An arginine on a helix of the target, a bacterial DUF86 domain-containing protein, lay at the center of the site addressed by this nanobody. Around it were lysines, tyrosines and a patch of aliphatic side chains. All structures and binding outcomes described here came from computation rather than experiment.

Target sequence: MTNLMLIEDKISSIKKYLKILERYKKLSRKEIEQNIDLRGAVERYLYLVTQATIDLAETIIAYKKFRKPTTYSENFDILKEETVISTDLTKNMIDMAGFRNIMTHDYDKLDYKKIYDVLKNKLTDIEKFVKSVSKYLSI

Starting nanobody: QVQLVESGGGLVQSGDSLRLSCTASGRSIRFLLMGWYRQAPGKRRELVADIFPGGVTLYADSVKGRFTISRDNTKDTVYLQMNSLKPEDTAVYYCNALSLETGDEYWGKGTQVTVSS

Here is the predicted structure of the unmutated complex.
């Protein structure tokens, strides 16, 4: 599988996870928070989409042979330096990387207000990211 | 692969009821998010109702209190009970399935519902 094929596969995965999350986005915070199965699903797909987004950034950096990142958030700084994404989008994507880290390292301190805010308000940042990288790569 | 076949559409008068069915083949609907969408001429397809695998339901504001979605996993069938029908409900109604495992989405061919005044 070529590096470009890997990029396209990761974009496809992100789009599928976003489609799933869009169906959950229509539920209220109370409905999701008070139902263990809905909570689990939302948390799972938020983790999967944020991880896939970071993976996409890493794959593009390797494909284009940009400088190597030292942290997950640095992936987005590198893409900004190469003018793949805007400064404003970079800030939002670094915040998303921070959210992913909280989900993996601080599960006991997981604040459901933050989870719901990401579900309702922040998925468009990932959509913009996919559009920006697709435009940059002419795919 | 999942095939979805809708039935139960037709011509009815304002105030009447209709029950739509959507039968899935190819695999169990147990882990699928099932839904009904509709499209009136010249309009975009819009959500009518969703039913999640655990039975949680979601309705468009325009149909709340009048429509009820339900599922029977043993028959791989989803129903839409439509009461107090209005001419504004006239549309082609489509069954939708979304795999929560893979993100794959499936659509039926639709069934026409026409509500005369």
């Amino acid at each position: 599988m070529t590096n470009l094929m890997l990029i396209e596969d990761k974009i496809s995965s992100i789009k599928k996870y976003l489609k799933i999350l869009e169906r959950y986005k229509k539920l209220s915070r109370k409905e999701i928070e008070q139902n263990i199965d809905l909570r689990g699903a939302v948390e799972r797909y938020l983790y999967l989409v944020t991880q896939a987004t970071i993976d996409l950034a890493e794959t593009i950096i390797a494909y284009k042979k940009f400088r190597k990142p030292t942290t997950y958030s640095e992936n987005f700084d590198i893409l900004k330096e190469e003018t793949v994404i805007s400064t404003d989008l970079t800030k939002n994507m670094i915040d998303m990387a921070g959210f992913r880290n909280i989900m993996t390292h601080d599960y006991d301190k997981l604040d459901y207000k933050k989870i719901y805010d990401v579900l309702k308000n922040k998925l468009t940042d990932i959509e913009k990211f996919v559009k920006s990288v697709s435009k940059y790569l002419s795919i | 692969q999942v095939q979805l076949v809708e039935s139960g559409g037709g011509l009815v008068q304002s105030g009447d009821s209709l029950r739509l069915s959507c039968t899935a083949s190819g695999r169990s609907i147990r882990f699928l998010l099932m839904g009904w969408y509709r499209q009136a001429p010249g309009k975009r397809r819009e959500l009518v109702a969703d039913i999640f695998p655990g039975g949680v339901t979601l309705y468009a504001d325009s149909v709340k209190g009048r429509f009820t979605i339900s599922r029977d996993n043993t028959k791989d069938t989803v129903y839409l009970q439509m009461n107090s029908l209005k001419p504004e409900d006239t549309a082609v109604y489509y069954c939708n399935a979304l795999s929560l495992e893979t993100g794959d989405e499936y659509w039926g061919k639709g069934t026409q519902v026409t509500v005369s005044s």

In the starting model, that arginine, target R23, formed salt bridges with binder D50 and E105, hydrogen-bonded to binder N96 and rested against binder L33. Each design made replacements in the template, meaning the best nanobody up to that point.

## Design 1: L100->P/G103->N/E105->T

In CDR3, the backbone of L100 hydrogen-bonded to target Y45, G103 grazed target K16, K19 and I20, and E105 paired with target K19 and R23. The design ranked far lower than the template. No reliable pose emerged; a constrained backbone or the lost negative charge may have contributed.

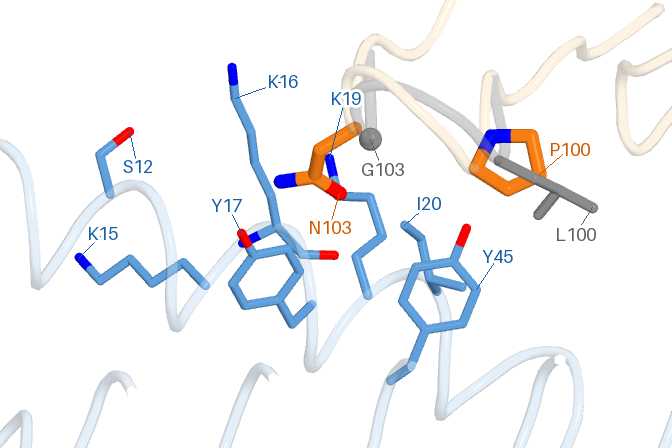
G103->N/L100->P is overlaid on the template pose near target K16, I20 and Y45, with old side chains gray, new ones orange and target residues blue. These views use one predicted model apiece and draw its polar contacts as dashes; a bond that most other predictions lack is treated as absent in the text.

## Design 2: F52->I/D104->Q/E105->D

F52 in CDR2 lay against target Y24, L27 and L38, while in CDR3 D104 had no consistent partner and E105 held two salt bridges. The calculation strongly disfavored these replacements and left the complex uncertain. Removing the ring and shortening the acid may have loosened two parts of the interface at once.

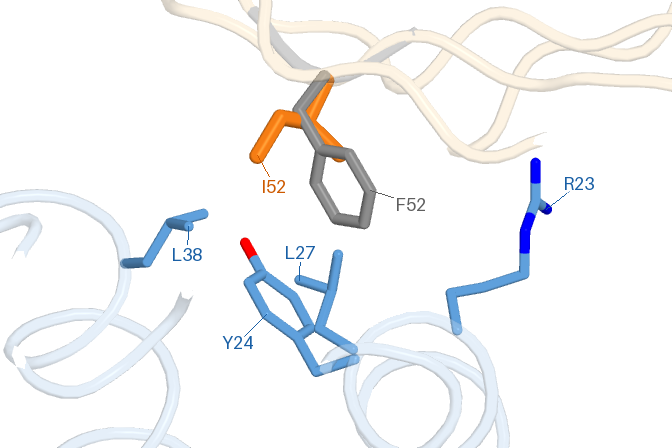
F52->I is overlaid on the template pose beside target R23, Y24, L27 and L38.

## Design 3: L33->F/F52->L/D104->N

L33 in CDR1 touched target R23, F52 covered the hydrophobic patch, and D104 made no lasting contact. The predicted effect was strongly negative. Without a dependable model, crowding at binder position 33 and poorer coverage at 52 remained conjectures.

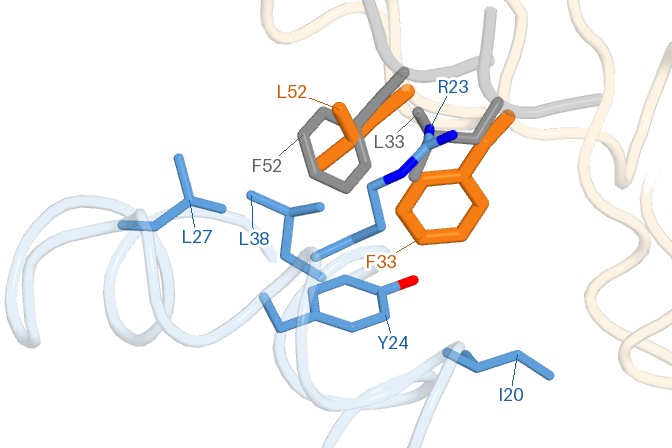
F52->L/L33->F is shown with target I20, R23, Y24, L27 and L38.

## Design 4: D50->E/V56->L/L98->Y

In CDR2, D50 paired with target R23 and V56 touched target L38; in CDR3, L98 met target K19 and I20. This combination was predicted to be very harmful, and the nanobody could not be placed with confidence. All three side chains grew, possibly overfilling an already close interface.

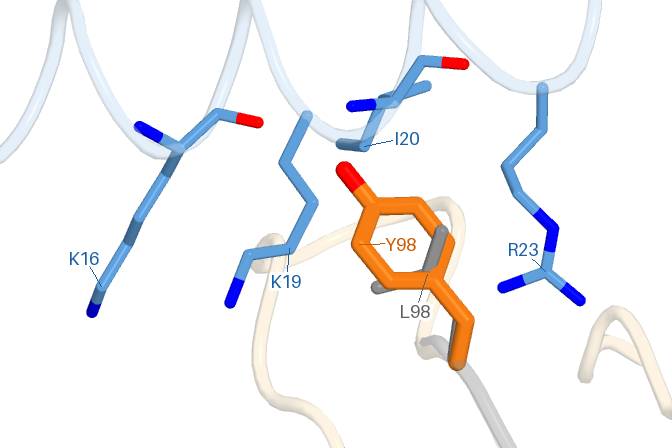
L98->Y is superimposed on the template pose with target K16, K19, I20 and R23.

## Design 5: E101->P

E101 in CDR3 only brushed target Y45. Its replacement ranked lower. Proline kept that marginal contact, but binder E105 lost its salt bridge to target R23, suggesting that stiffening the loop disturbed residues farther along it.

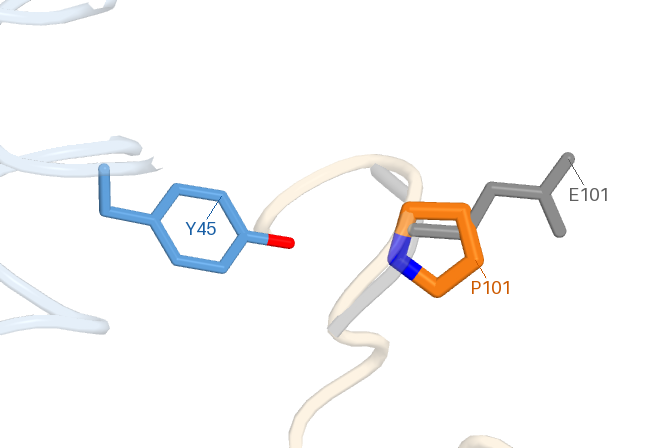
E101->P is shown beside target Y45.

## Design 6: G35->L/N96->D/G103->R

G35 in CDR1 lay just within reach of target R23, N96 in CDR3 hydrogen-bonded to that arginine, and G103 skimmed the target helix. The design was heavily disfavored by the calculation. It gave no trustworthy pose, perhaps because both glycines gave way to bulky residues, one bringing positive charge near target K16 and K19.

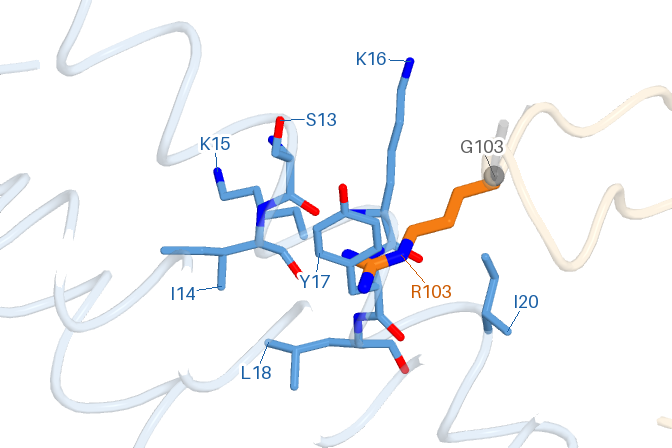
G103->R is overlaid on the template pose near target K16, Y17 and I20.

## Design 7: G54->E

G54 in CDR2 had no stable contact with the target. The replacement was predicted to be harmless, ranking about level with the template, and was not kept. Glutamate hydrogen-bonded to target Y24 and lay against target D37 and L38, while binder F52 gained contact with target R23. The cost of placing an acid near target D37 may have offset these gains.

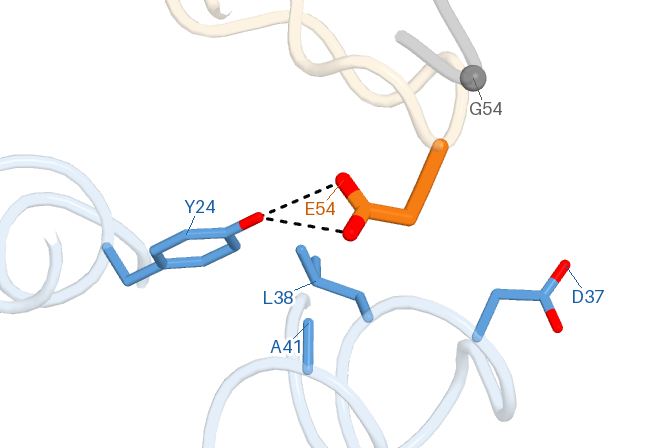
G54->E is shown with target Y24, D37, L38 and A41.

## Design 8: F52->Y/G54->E/L98->I

F52 rested on target Y24, L27 and L38, G54 was unengaged, and L98 touched target K19 and I20. The design ranked higher and became the template.

Binder Y52 hydrogen-bonded to the backbone of target R23 while packing against target R23, Y24 and L27. E54 again bonded to target Y24, and I98 met target K19 and R23. Binder L33 and D50 gained packing, although L100 lost its bond to target Y45 and E105 its bridge to target R23. Because G54->E alone had been neutral, the gain probably required at least one of the other replacements. Tyrosine was a plausible contributor, adding a hydroxyl while preserving the ring.

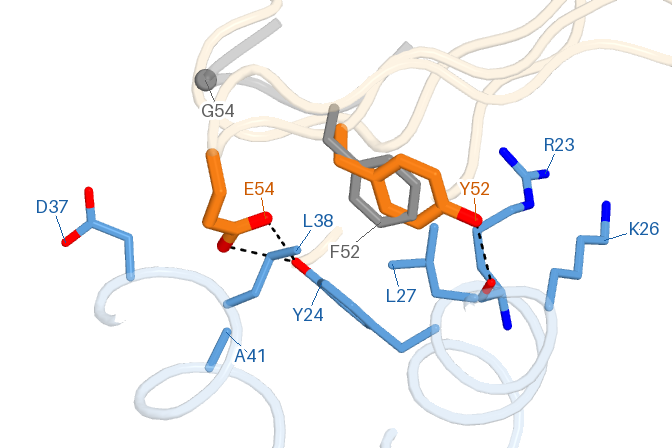
F52->Y/G54->E is shown with target R23, Y24, L27, D37 and L38.

## Design 9: L100->K

In the new template, L100 leaned on target I20. The predicted effect of lysine was positive, and it was carried forward. K100 hydrogen-bonded to target Y24, lay along target Y45 and restored the backbone bond to that residue, though binder E101 lost a backbone bond to target K16. A long chain ending in a hydrogen-bond donor appeared to suit the two tyrosines.

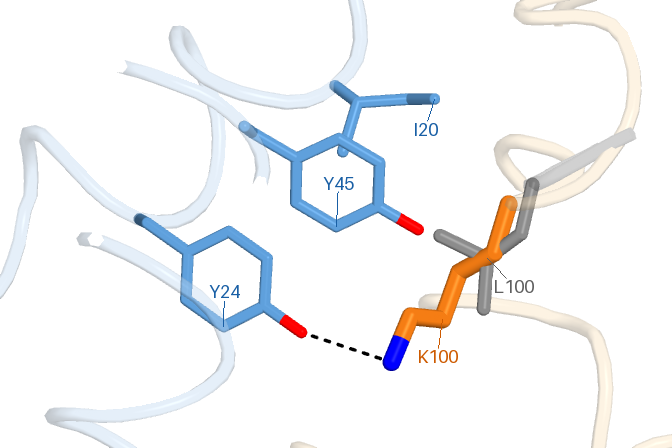
L100->K is shown with target I20, Y24 and Y45.

## Design 10: G103->Y

G103 made only glancing contact with target K16, K19 and I20. Tyrosine here was disfavored by the calculation. It packed against target K16, Y17, I20 and Y45 and formed a backbone bond with target K19. However, a backbone bond to target R23 shifted from binder L33 to M34, D50 lost its packing on that arginine, and K100 lost its bond to target Y45. The added bulk probably displaced established contacts.

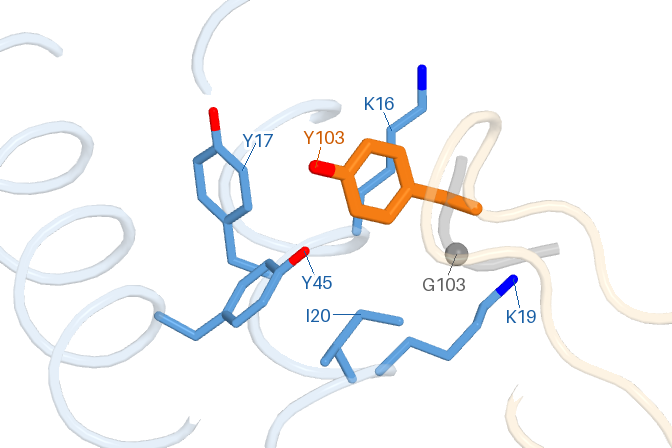
G103->Y is shown with target K16, Y17, K19, I20 and Y45.

## Design 11: V56->A

V56 sat against target L38. Trimming it was predicted to be helpful, and alanine entered the template. A56 touched target L27 instead, and binder E54 gained contact with target A41. The smaller side chain may have let CDR2 settle more closely onto the hydrophobic patch.

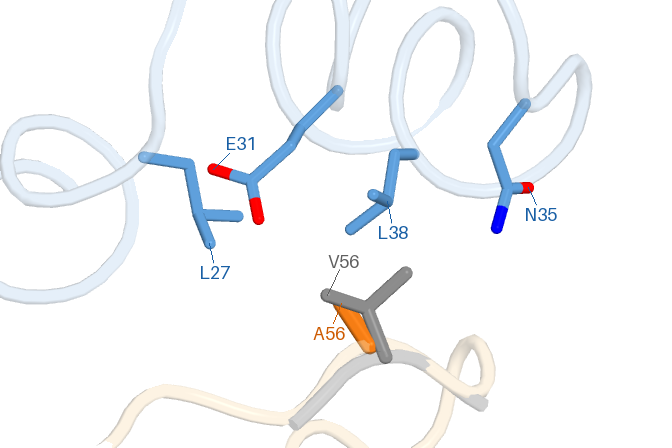
V56->A is shown with target L27, E31, N35 and L38.

## Design 12: E54->F

By now E54 hydrogen-bonded to target Y24, made a backbone bond with target N35, and packed against target Y24, D37, L38 and A41. Phenylalanine ranked far lower and yielded no credible pose. Since glycine had been tolerated here, the rigid ring's bulk was a likelier cause than the missing side-chain hydrogen bond alone.

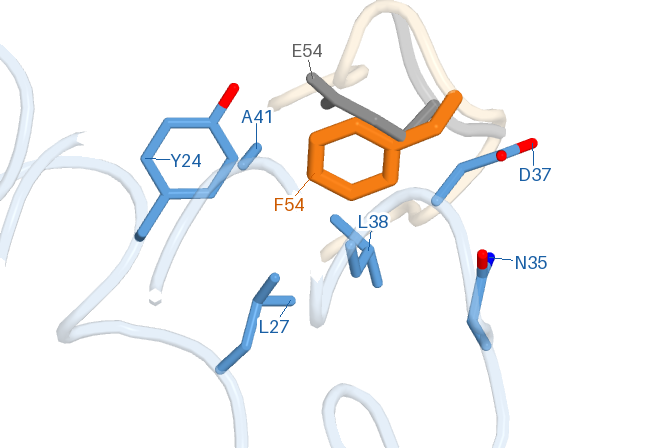
E54->F is superimposed on the template pose near target Y24, N35, D37, L38 and A41.

## Design 13: D50->W

D50 formed salt bridges with both target R23 and K26 in this template. The predicted effect of tryptophan was negative. The nanobody adopted a different pose, with W50 against target R44, which suggested that the small acid had helped fix the original orientation.

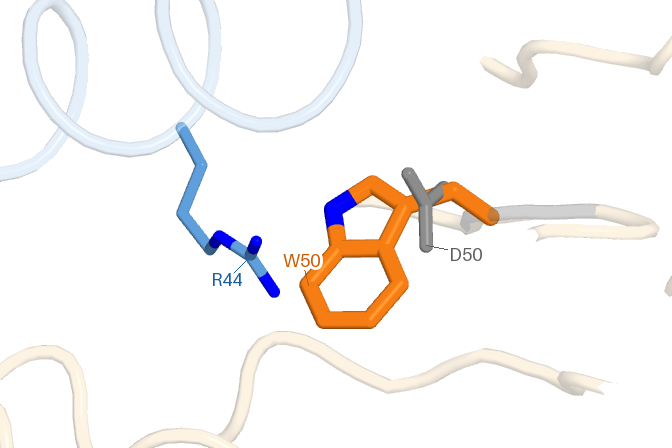
D50->W is shown beside target R44, with the old binder laid onto the new pose.

## Design 14: Y52->V/T102->V/G103->Y

Y52 bonded to the backbone of target R23 and covered target Y24 and L27, whereas T102 and G103 lightly touched the target around K16. The calculation strongly disfavored the design, and its placement was unresolved. G103->Y alone had cost less on an earlier template, so losing the ring at position 52 may have added to the penalty, although T102->V could not be excluded.

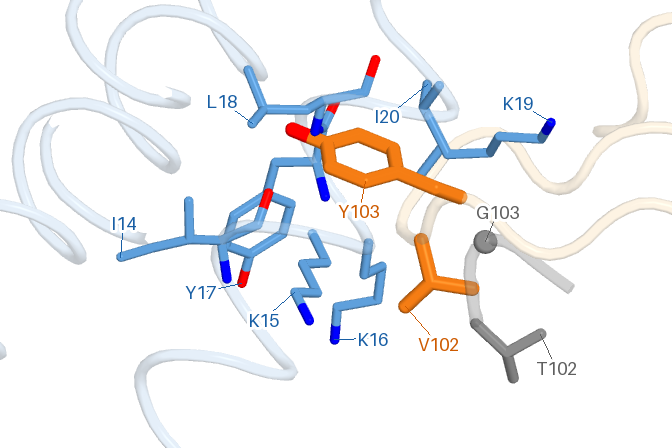
G103->Y/T102->V is overlaid on the template pose near target K16, Y17, K19 and I20.

## Design 15: G103->I

G103 still sat at the fringe of target K16, K19 and I20. Isoleucine was predicted to be harmful. It contacted target K16, Y17, I20 and Y45, and gains elsewhere included a salt bridge from binder D104 to target K16. Yet L33 lost its contact with target I20 and its backbone bond to target R23, and binder framework residue Y37 lost its bond to target K26. As with tyrosine, filling this space seemed to disturb the central interface.

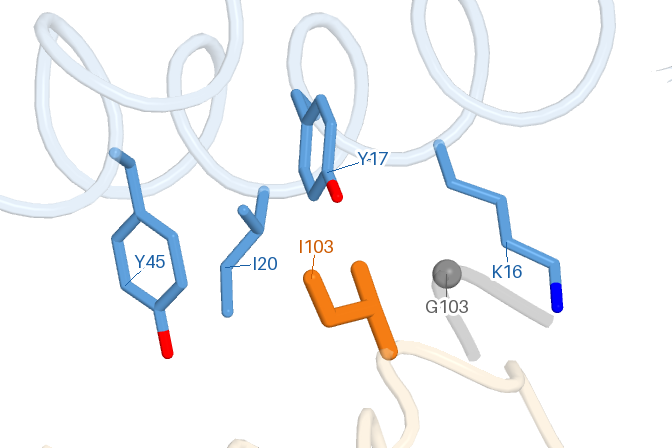
G103->I is shown with target K16, Y17, I20 and Y45.

## Design 16: E54->D/L58->M/T102->P

E54 bonded to target Y24 and N35, L58 in CDR2 rested on target K26, and T102 grazed target K16. This design ranked much lower, with no reliable geometry. Aspartate may have been too short to reach target Y24, or proline may have distorted CDR3, but the three effects could not be separated.

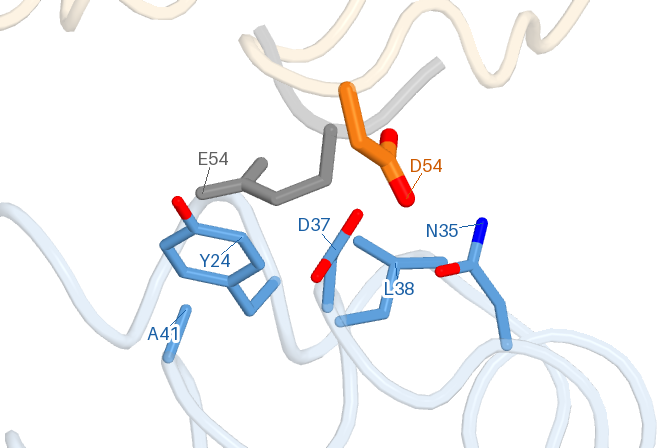
E54->D is superimposed on the template pose near target Y24, N35, D37, L38 and A41.

## Design 17: Y52->F/E54->G/G103->I

Y52 and E54 supplied hydrogen bonds to target R23 and Y24, respectively, while G103 scarcely met the target helix. The combination had a negative predicted effect. F52 retained aromatic packing without the hydrogen bond, G54 only brushed target D37, and I103 packed as before. Binder Y37 switched its bond from target K26 to R23, and D50 lost its bridge to target K26. Because G103->I alone also ranked lower, the cost of the two reversions remained unclear.

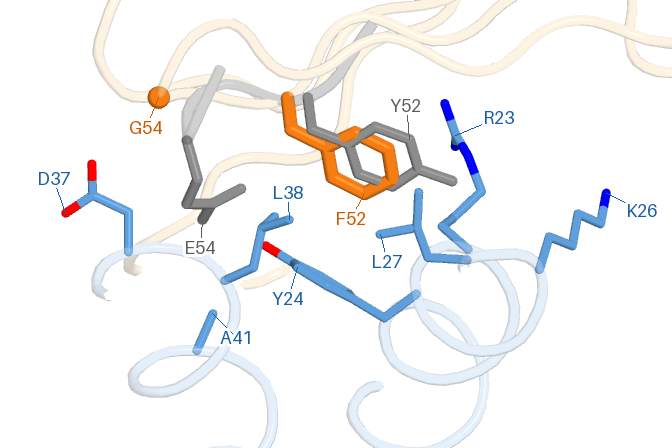
Y52->F/E54->G is shown with target R23, Y24, L27, D37 and L38.

## What the predictions favored

The best nanobody was design 11, which carried F52->Y/G54->E/V56->A/L98->I/L100->K. It ranked far higher than the starting sequence, and its interface was predicted with confidence.

Final nanobody: QVQLVESGGGLVQSGDSLRLSCTASGRSIRFLLMGWYRQAPGKRRELVADIYPEGATLYADSVKGRFTISRDNTKDTVYLQMNSLKPEDTAVYYCNAISKETGDEYWGKGTQVTVSS

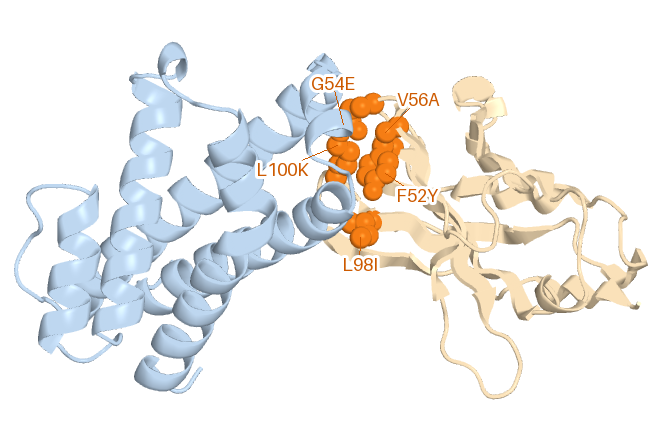
The final complex is shown with the target pale blue, the binder pale orange and the side chains that differ from the start as orange spheres.

The predictions favored a binder built around target R23, with a short acid at position 50, a hydrogen-bonding asparagine at 96, leucine at 33 and an aromatic ring at 52, tyrosine in the best design. Binder Y37, D50 and L58 engaged target K26, while aliphatic I98 and acidic E105 met target K19. Target Y24 was served by glutamate at 54 and lysine at 100, both long, flexible and polar at the tip, and target L27 by a small residue at 56. Single replacements supported D50, A56 and K100 directly, whereas the preferences at 33, 52, 58, 96, 98 and 105 rested on contacts and combined changes.

The calculations argued against large aromatics at binder positions 50 and 54, proline at 101, and bulky replacements for glycine at 103. On this target, extra contacts at the edge were disfavored when they came at the expense of those around R23.